Mutations in a Minibinder Against an NlpC/P60 Domain-Containing Protein

The binder covered a largely hydrophobic surface of an NlpC/P60 domain-containing protein, formed by the target's N-terminal segment, a stretch of β-strand and a loop bearing an aspartate. Structures and effects on binding alike were computed, not measured.

Target sequence: MIHWAVKYIGKPWINGEYDCWGLVREIYKNELQIELSPIVTDATSLRDVFCEFRKSSNYNHLQEAFDFNDKNIVILTQNKYPCHVGVYCDADGGGVLHNMQGVGVVFQKLPELKMNGWQIMEILKYAANS

Starting binder, 78 residues: SNIRVEVEVREIKESEDTTIIIIIIIVRNGDGTTHYVQAIIVKEDEKGKQDLKFHSFIFKRDLSVEEVVDIVLDKILN

A model of the two together, with the target as the first chain:
């Protein structure tokens, strides 16, 4: 038995098909049997991406969490604007599984995220009742 | 672009009661200049409880899969 996160590591980043949100969608489909809708937006504007995420039906099914739990969604930033998303994984003291342009899907522990300039802005849990 | 992914698995019996599985995932970009590597060390005890450790490596030189595996194993095990 191998930890659920391992099978995603190394998958390629593909604009509009398998980007940061695409990974989150696949994990939720495969591991939780939850269908998250795609986000249709112009990926060249980080502010527009975040605004559309906040308006989406996906966001309306998500609630703010105040601690880390396995498979929570995390909103990431490098410059005080939200620009990235990943999935929290509780292995090895905790980290984030995320799909980065130019690299692909990686797991990065929280100290490694901080050293690479990432900050977690929000932790979100899925709520079935709406 | 032509991204290549190689997966290498090694199993080591540490003792009668402890098995180590090392999974090395090597992502080479389409121009072949960068290898991003994640190594996952899975320790499993006699009761099936697993402890995972993650290590990341970046190599920006021409290396074979075998060379990457050798370097990574040396750094993890020593």
């Amino acid at each position: 038995m191998i930890h659920w996160a391992v099978k995603y590591i190394g998958k390629p980043w593909i604009n509009g098909e398998y980007d940061c949100w695409g990974l989150v969608r696949e994990i939720y489909k495969n591991e939780l049997q939850i269908e998250l809708s795609p986000i249709v937006t112009d990926a060249t504007s980080l502010r527009d991406v975040f605004c559309e995420f906040r308006k989406s039906s996906n966001y309306n099914h998500l609630q703010e969490a105040f601690d880390f739990n396995d498979k929570n969604i995390v909103i990431l930033t490098q410059n005080k604007y939200p620009c990235h998303v990943g999935v929290y994984c509780d292995a090895d003291g905790g980290g984030v599984l995320h799909n980065m342009q130019g690299v692909g899907v990686v797991f990065q522990k929280l100290p490694e995220l901080k050293m690479n300039g990432w900050q977690i802005m929000e932790i979100l849990k899925y709520a079935a009742n709406s | 672009s032509n991204i290549r992914v190689e997966v290498e698995v090694r199993e080591i019996k540490e003792s009668e009661d402890t098995t180590i599985i090392i999974i090395i995932i090597i992502v080479r970009n389409g121009d072949g200049t960068t290898h991003y590597v994640q190594a996952i060390i899975v320790k499993e005890d006699e009761k099936g409880k697993q402890d995972l450790k993650f290590h990341s490596f970046i190599f920006k030189r021409d290396l074979s899969v075998e060379e990457v595996v050798d370097i990574v194993l040396d750094k993890i095990l020593n």

Initially, the binder's second and third strands lay against target V6, I9, V103, V106 and F107, while its fourth reached target M1, H3, I9, D92 and F107. Each design was made from the best design so far and compared with it.

1. The I25→L change was predicted to hurt binding. On the binder's second strand, I25 had rested against target I9, whereas the leucine variant could not be placed reliably. Leucine is similarly hydrophobic, so shape or isoleucine's preference for strands may have mattered.

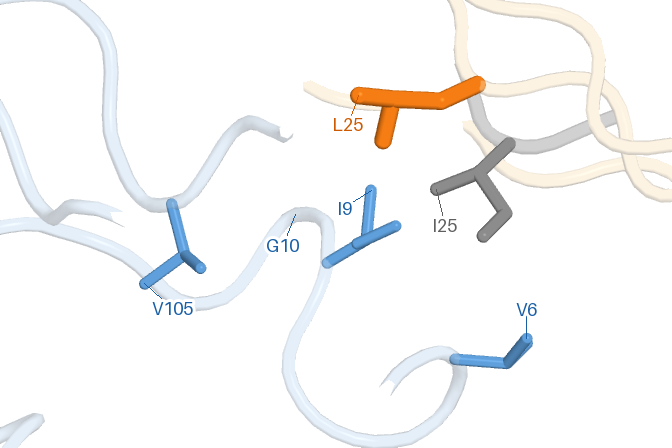
I25→L near target V6, I9, G10 and V105, with the old side chain gray, the new one orange and target residues blue. Only one of the repeated predictions is pictured each time, with dashes for its possible hydrogen bonds; the description keeps to bonds found in a majority of the models.

2. Predicted binding by the F54→L variant fell far behind that of the starting design. On the fourth strand, F54 had contacted target I9 and F107 and made a backbone hydrogen bond to target D92. No dependable complex emerged, suggesting that leucine could not replace the broad aromatic ring.

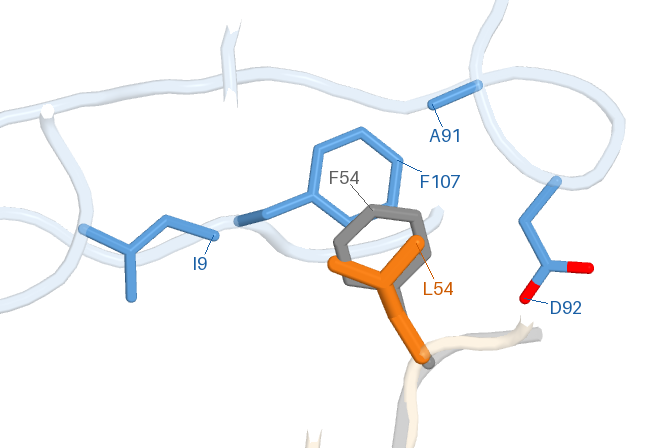
F54→L near target I9, A91, D92 and F107.

3. The modelled interface after I23→E + V27→Q was plausibly as stable as before. Both second-strand residues had only grazed the target, and E23 remained marginal. Q27 met target G10 and hydrogen-bonded to the backbone of target V103 and V105, but the pair brought no net gain and was not kept.

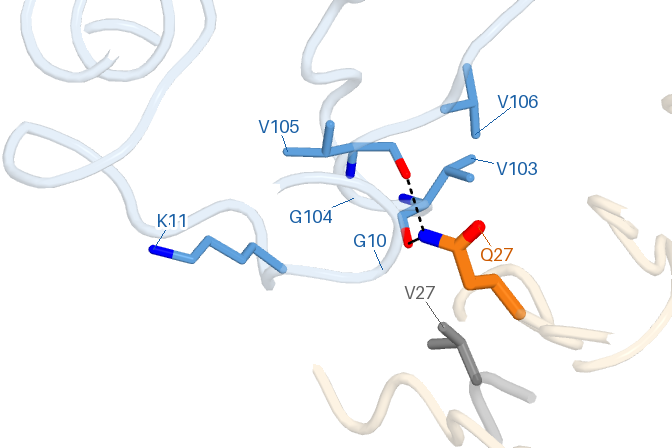
V27→Q near target G10, K11 and V103 through V106.

4. Introducing I25→V + Q50→I greatly lowered the binder's predicted affinity and left its position uncertain. Valine shortened the side chain that had reached target I9, while isoleucine removed the fourth-strand amide that had bonded to the backbone of target M1. Either loss could have been responsible.

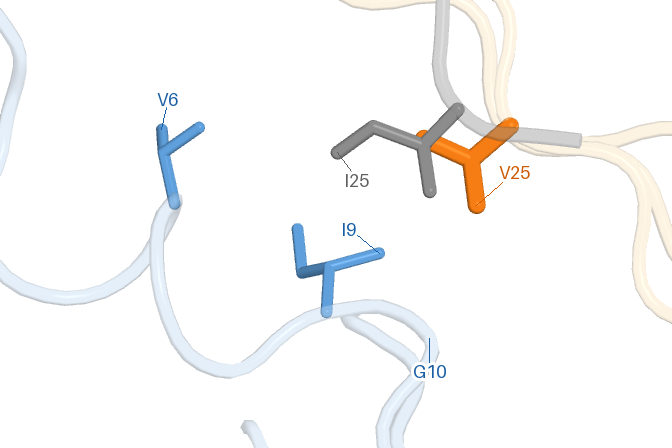
I25→V near target V6, I9 and G10.

5. The Y36→R + L52→V change was computed to be neutral for binding and was set aside. On the third strand, R36 preserved tyrosine's contacts with target V103 and V106, and on the fourth, V52 still met target H3. Both positions appeared to tolerate some variation.

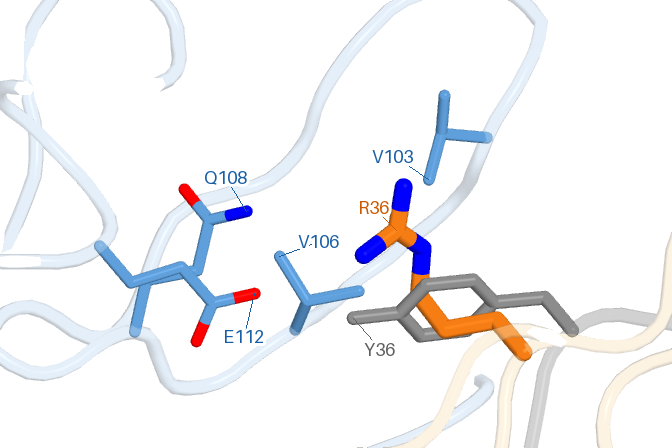
Y36→R near target V103, V106, Q108 and E112.

6. Predicted binding by the Y36→H variant surpassed that of the starting design, making it the best design so far. The smaller, more polar ring retained the contact with target V103 but lost that with V106. These contacts did not explain the gain.

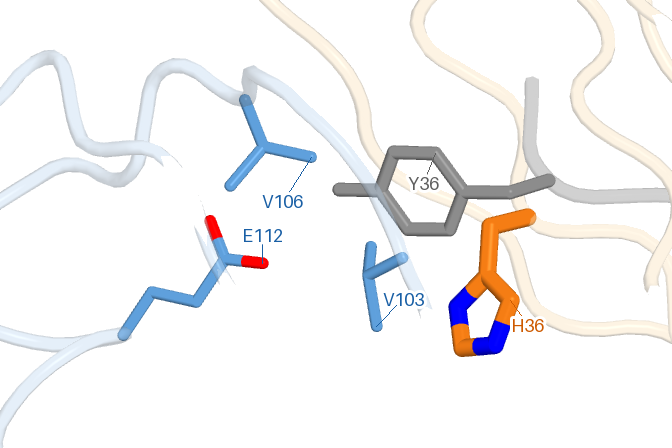
Y36→H near target V103, V106 and E112.

7. The modelled interface after I40→W + F54→N was plausibly far less stable, with no trustworthy placement. Third-strand I40 had touched target V6, while F54 had lain against target I9, D92 and F107, with backbone bonds to D92 and K109. Tryptophan may have crowded the site, or asparagine may have covered it poorly.

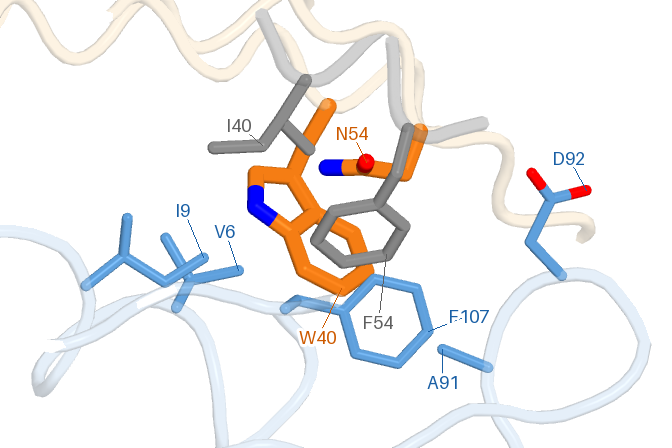
I40→W + F54→N near target V6, I9, A91, D92 and F107.

8. Introducing Q50→E lowered the binder's predicted affinity. Q50 had hydrogen-bonded to the backbone of target M1, whereas E50 bonded to that of I2 and leaned against both residues. Since contact persisted, the cost may have come from placing a charge there or losing the amide's hydrogen-bond donor.

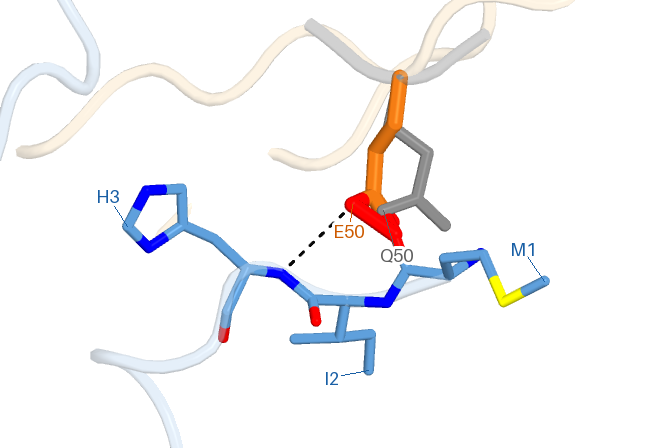
Q50→E near target M1, I2 and H3.

9. The I40→E + F54→L change was predicted to hurt binding severely, and the complex could not be modelled with confidence. It put a charge where isoleucine had met hydrophobic target V6 and removed the ring beside target F107. F54→L had been damaging alone, so the glutamate's share was unclear.

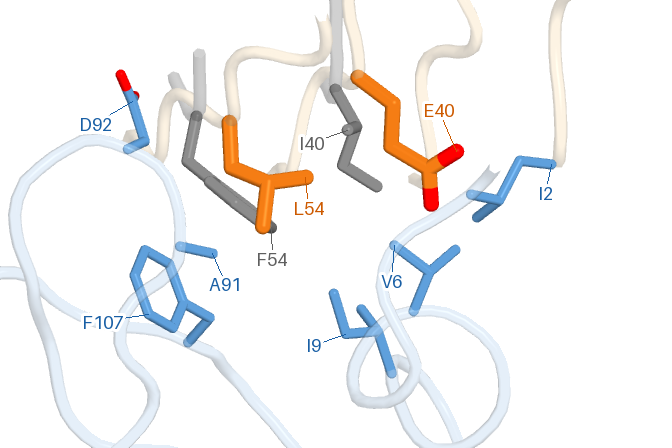
I40→E + F54→L near target I2, V6, I9, A91, D92 and F107.

10. Predicted binding by the L52→H + F54→I variant trailed far behind that of the best design so far. H52 kept leucine's contact with target H3, bonded to its backbone and reached I2. I54 retained target F107 and the backbone bond to D92, but lost its packing against I9 and D92 and its bond to K109. The missing ring was a likely cause, though not isolated.

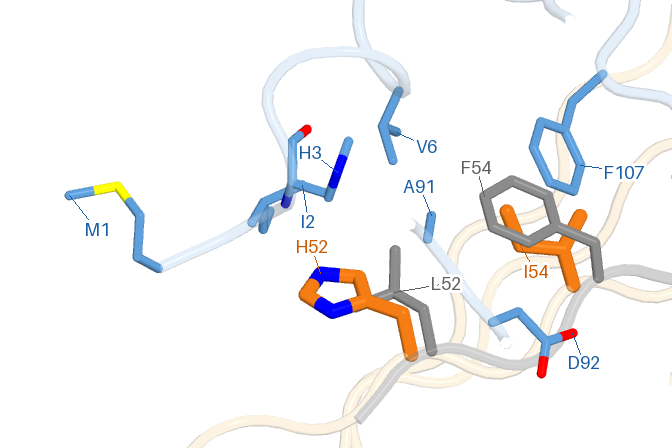
L52→H + F54→I near target M1, I2, H3, V6, A91, D92 and F107.

11. The modelled interface after K53→D + F54→L was plausibly much less stable, and no reliable arrangement was found. Fourth-strand K53 had formed a salt bridge with target D92, which aspartate would be expected to repel. The accompanying loss of F54 prevented a separate judgement of the charge reversal.

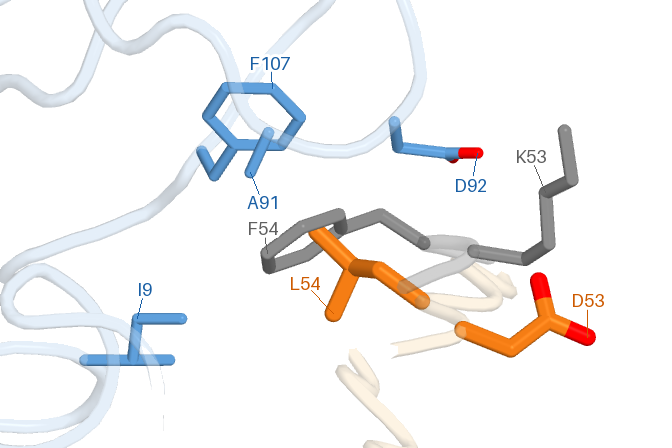
K53→D + F54→L near target I9, A91, D92 and F107.

12. Introducing I3→R raised the binder's predicted affinity, and the mutation was carried forward alongside H36. First-strand I3 had made no persistent contact. Arginine lay against target P12 and hydrogen-bonded to the backbone of target G10, K11 and V103, its long reach and multiple donors probably suiting exposed carbonyls.

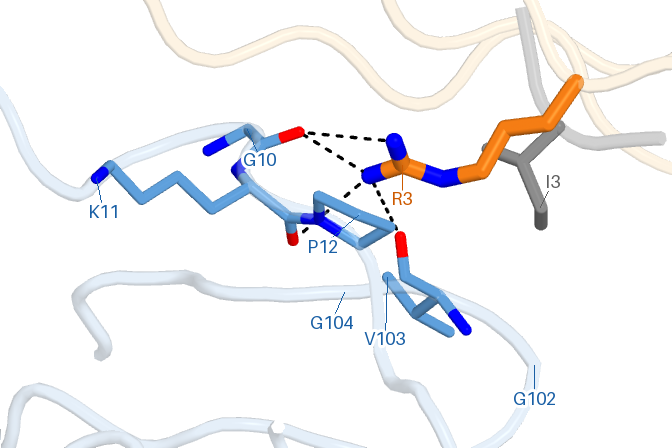
I3→R near target G10 through P12 and G102 through G104.

13. The R3→K + I40→V change was computed to be neutral for binding and was not adopted. V40 met target V6, which I40 had by then only brushed. K3 lost arginine's contacts, but binder R4 took up those with target G10, P12 and V103, perhaps compensating.

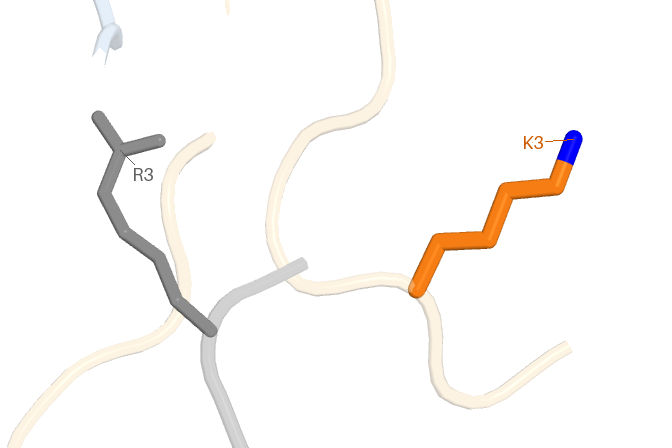
R3→K, with the old binder laid onto the new pose and no target residue near enough to draw.

14. Predicted binding by the T19→I + N29→E variant exceeded that of the best design so far, which it replaced. Of these second-strand residues, T19 had made no lasting contact and N29 had skimmed target G102 and V103. Neither replacement engaged the target steadily. Binder R3 left target G10, K11 and P12 for G102, and binder I23 gained target I9. The benefit was possibly indirect and could not be assigned to either mutation.

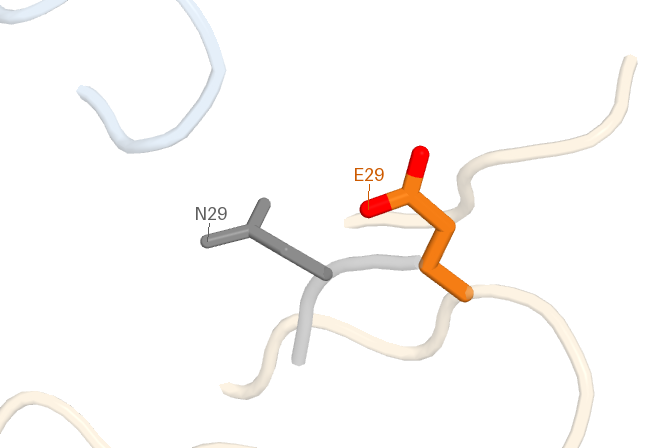
N29→E, with the old binder laid onto the new pose and no target residue near enough to draw.

15. The modelled interface after R3→K alone was plausibly as stable as before. Lysine stayed against target G102 without arginine's backbone hydrogen bond, suggesting that this bond was dispensable. R3 was retained.

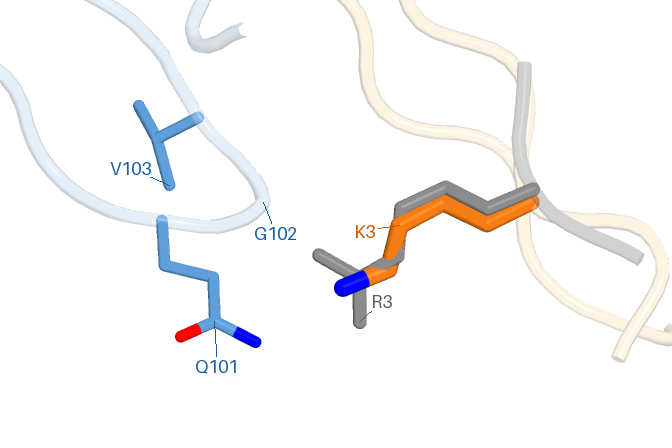
R3→K near target Q101, G102 and V103.

16. Introducing V27→Y + Q38→L sharply lowered the binder's predicted affinity, leaving no credible placement. V27 had been in slight contact with target G102 and V103. Third-strand Q38 had lain against target I9 and V106 and bonded to the backbone of F107, which leucine's side chain could not do. That loss or tyrosine's bulk may have been responsible.

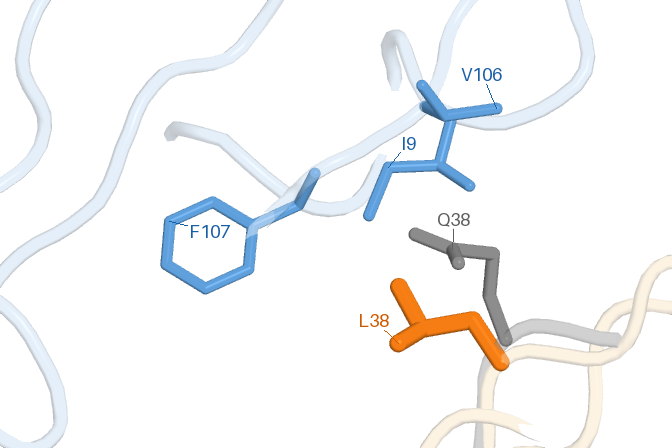
Q38→L near target I9, V106 and F107.

The best design overall was design 14, carrying I3→R + T19→I + N29→E + Y36→H. Its interface was modelled with confidence, and its predicted binding was far better than at the start.

Final binder: SNRRVEVEVREIKESEDTIIIIIIIIVREGDGTTHHVQAIIVKEDEKGKQDLKFHSFIFKRDLSVEEVVDIVLDKILN

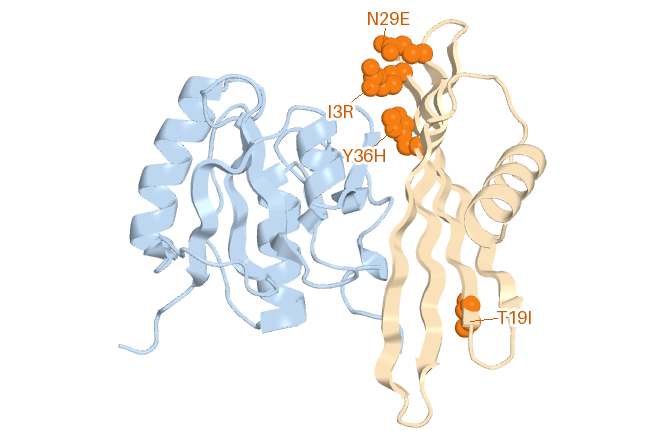
The final complex, with the target pale blue, the binder pale orange and side chains differing from the start as orange spheres.

The predictions favored a hydrophobic strand surface accompanied by hydrogen bonds to the target's backbone. Binder F54, beside target D92 and F107, had the strongest support, as every design replacing it fared far worse. Isoleucine was preferred to leucine at binder position 25, and glutamine to glutamate at position 50, by the target's N-terminus. Histidine improved on tyrosine at position 36, against target V103, and a long basic side chain suited position 3, near target G102. The pair I19 and E29 was also favored, despite lacking steady contacts.

Binder Q38, bonded to target F107, and K53, paired with target D92, appeared worth preserving, although neither was mutated alone. With the same reservation, the predictions argued against tyrosine at binder position 27 and against tryptophan or glutamate at position 40. Above all, they disfavored exchanging the aromatic ring at position 54 for a smaller aliphatic or polar side chain.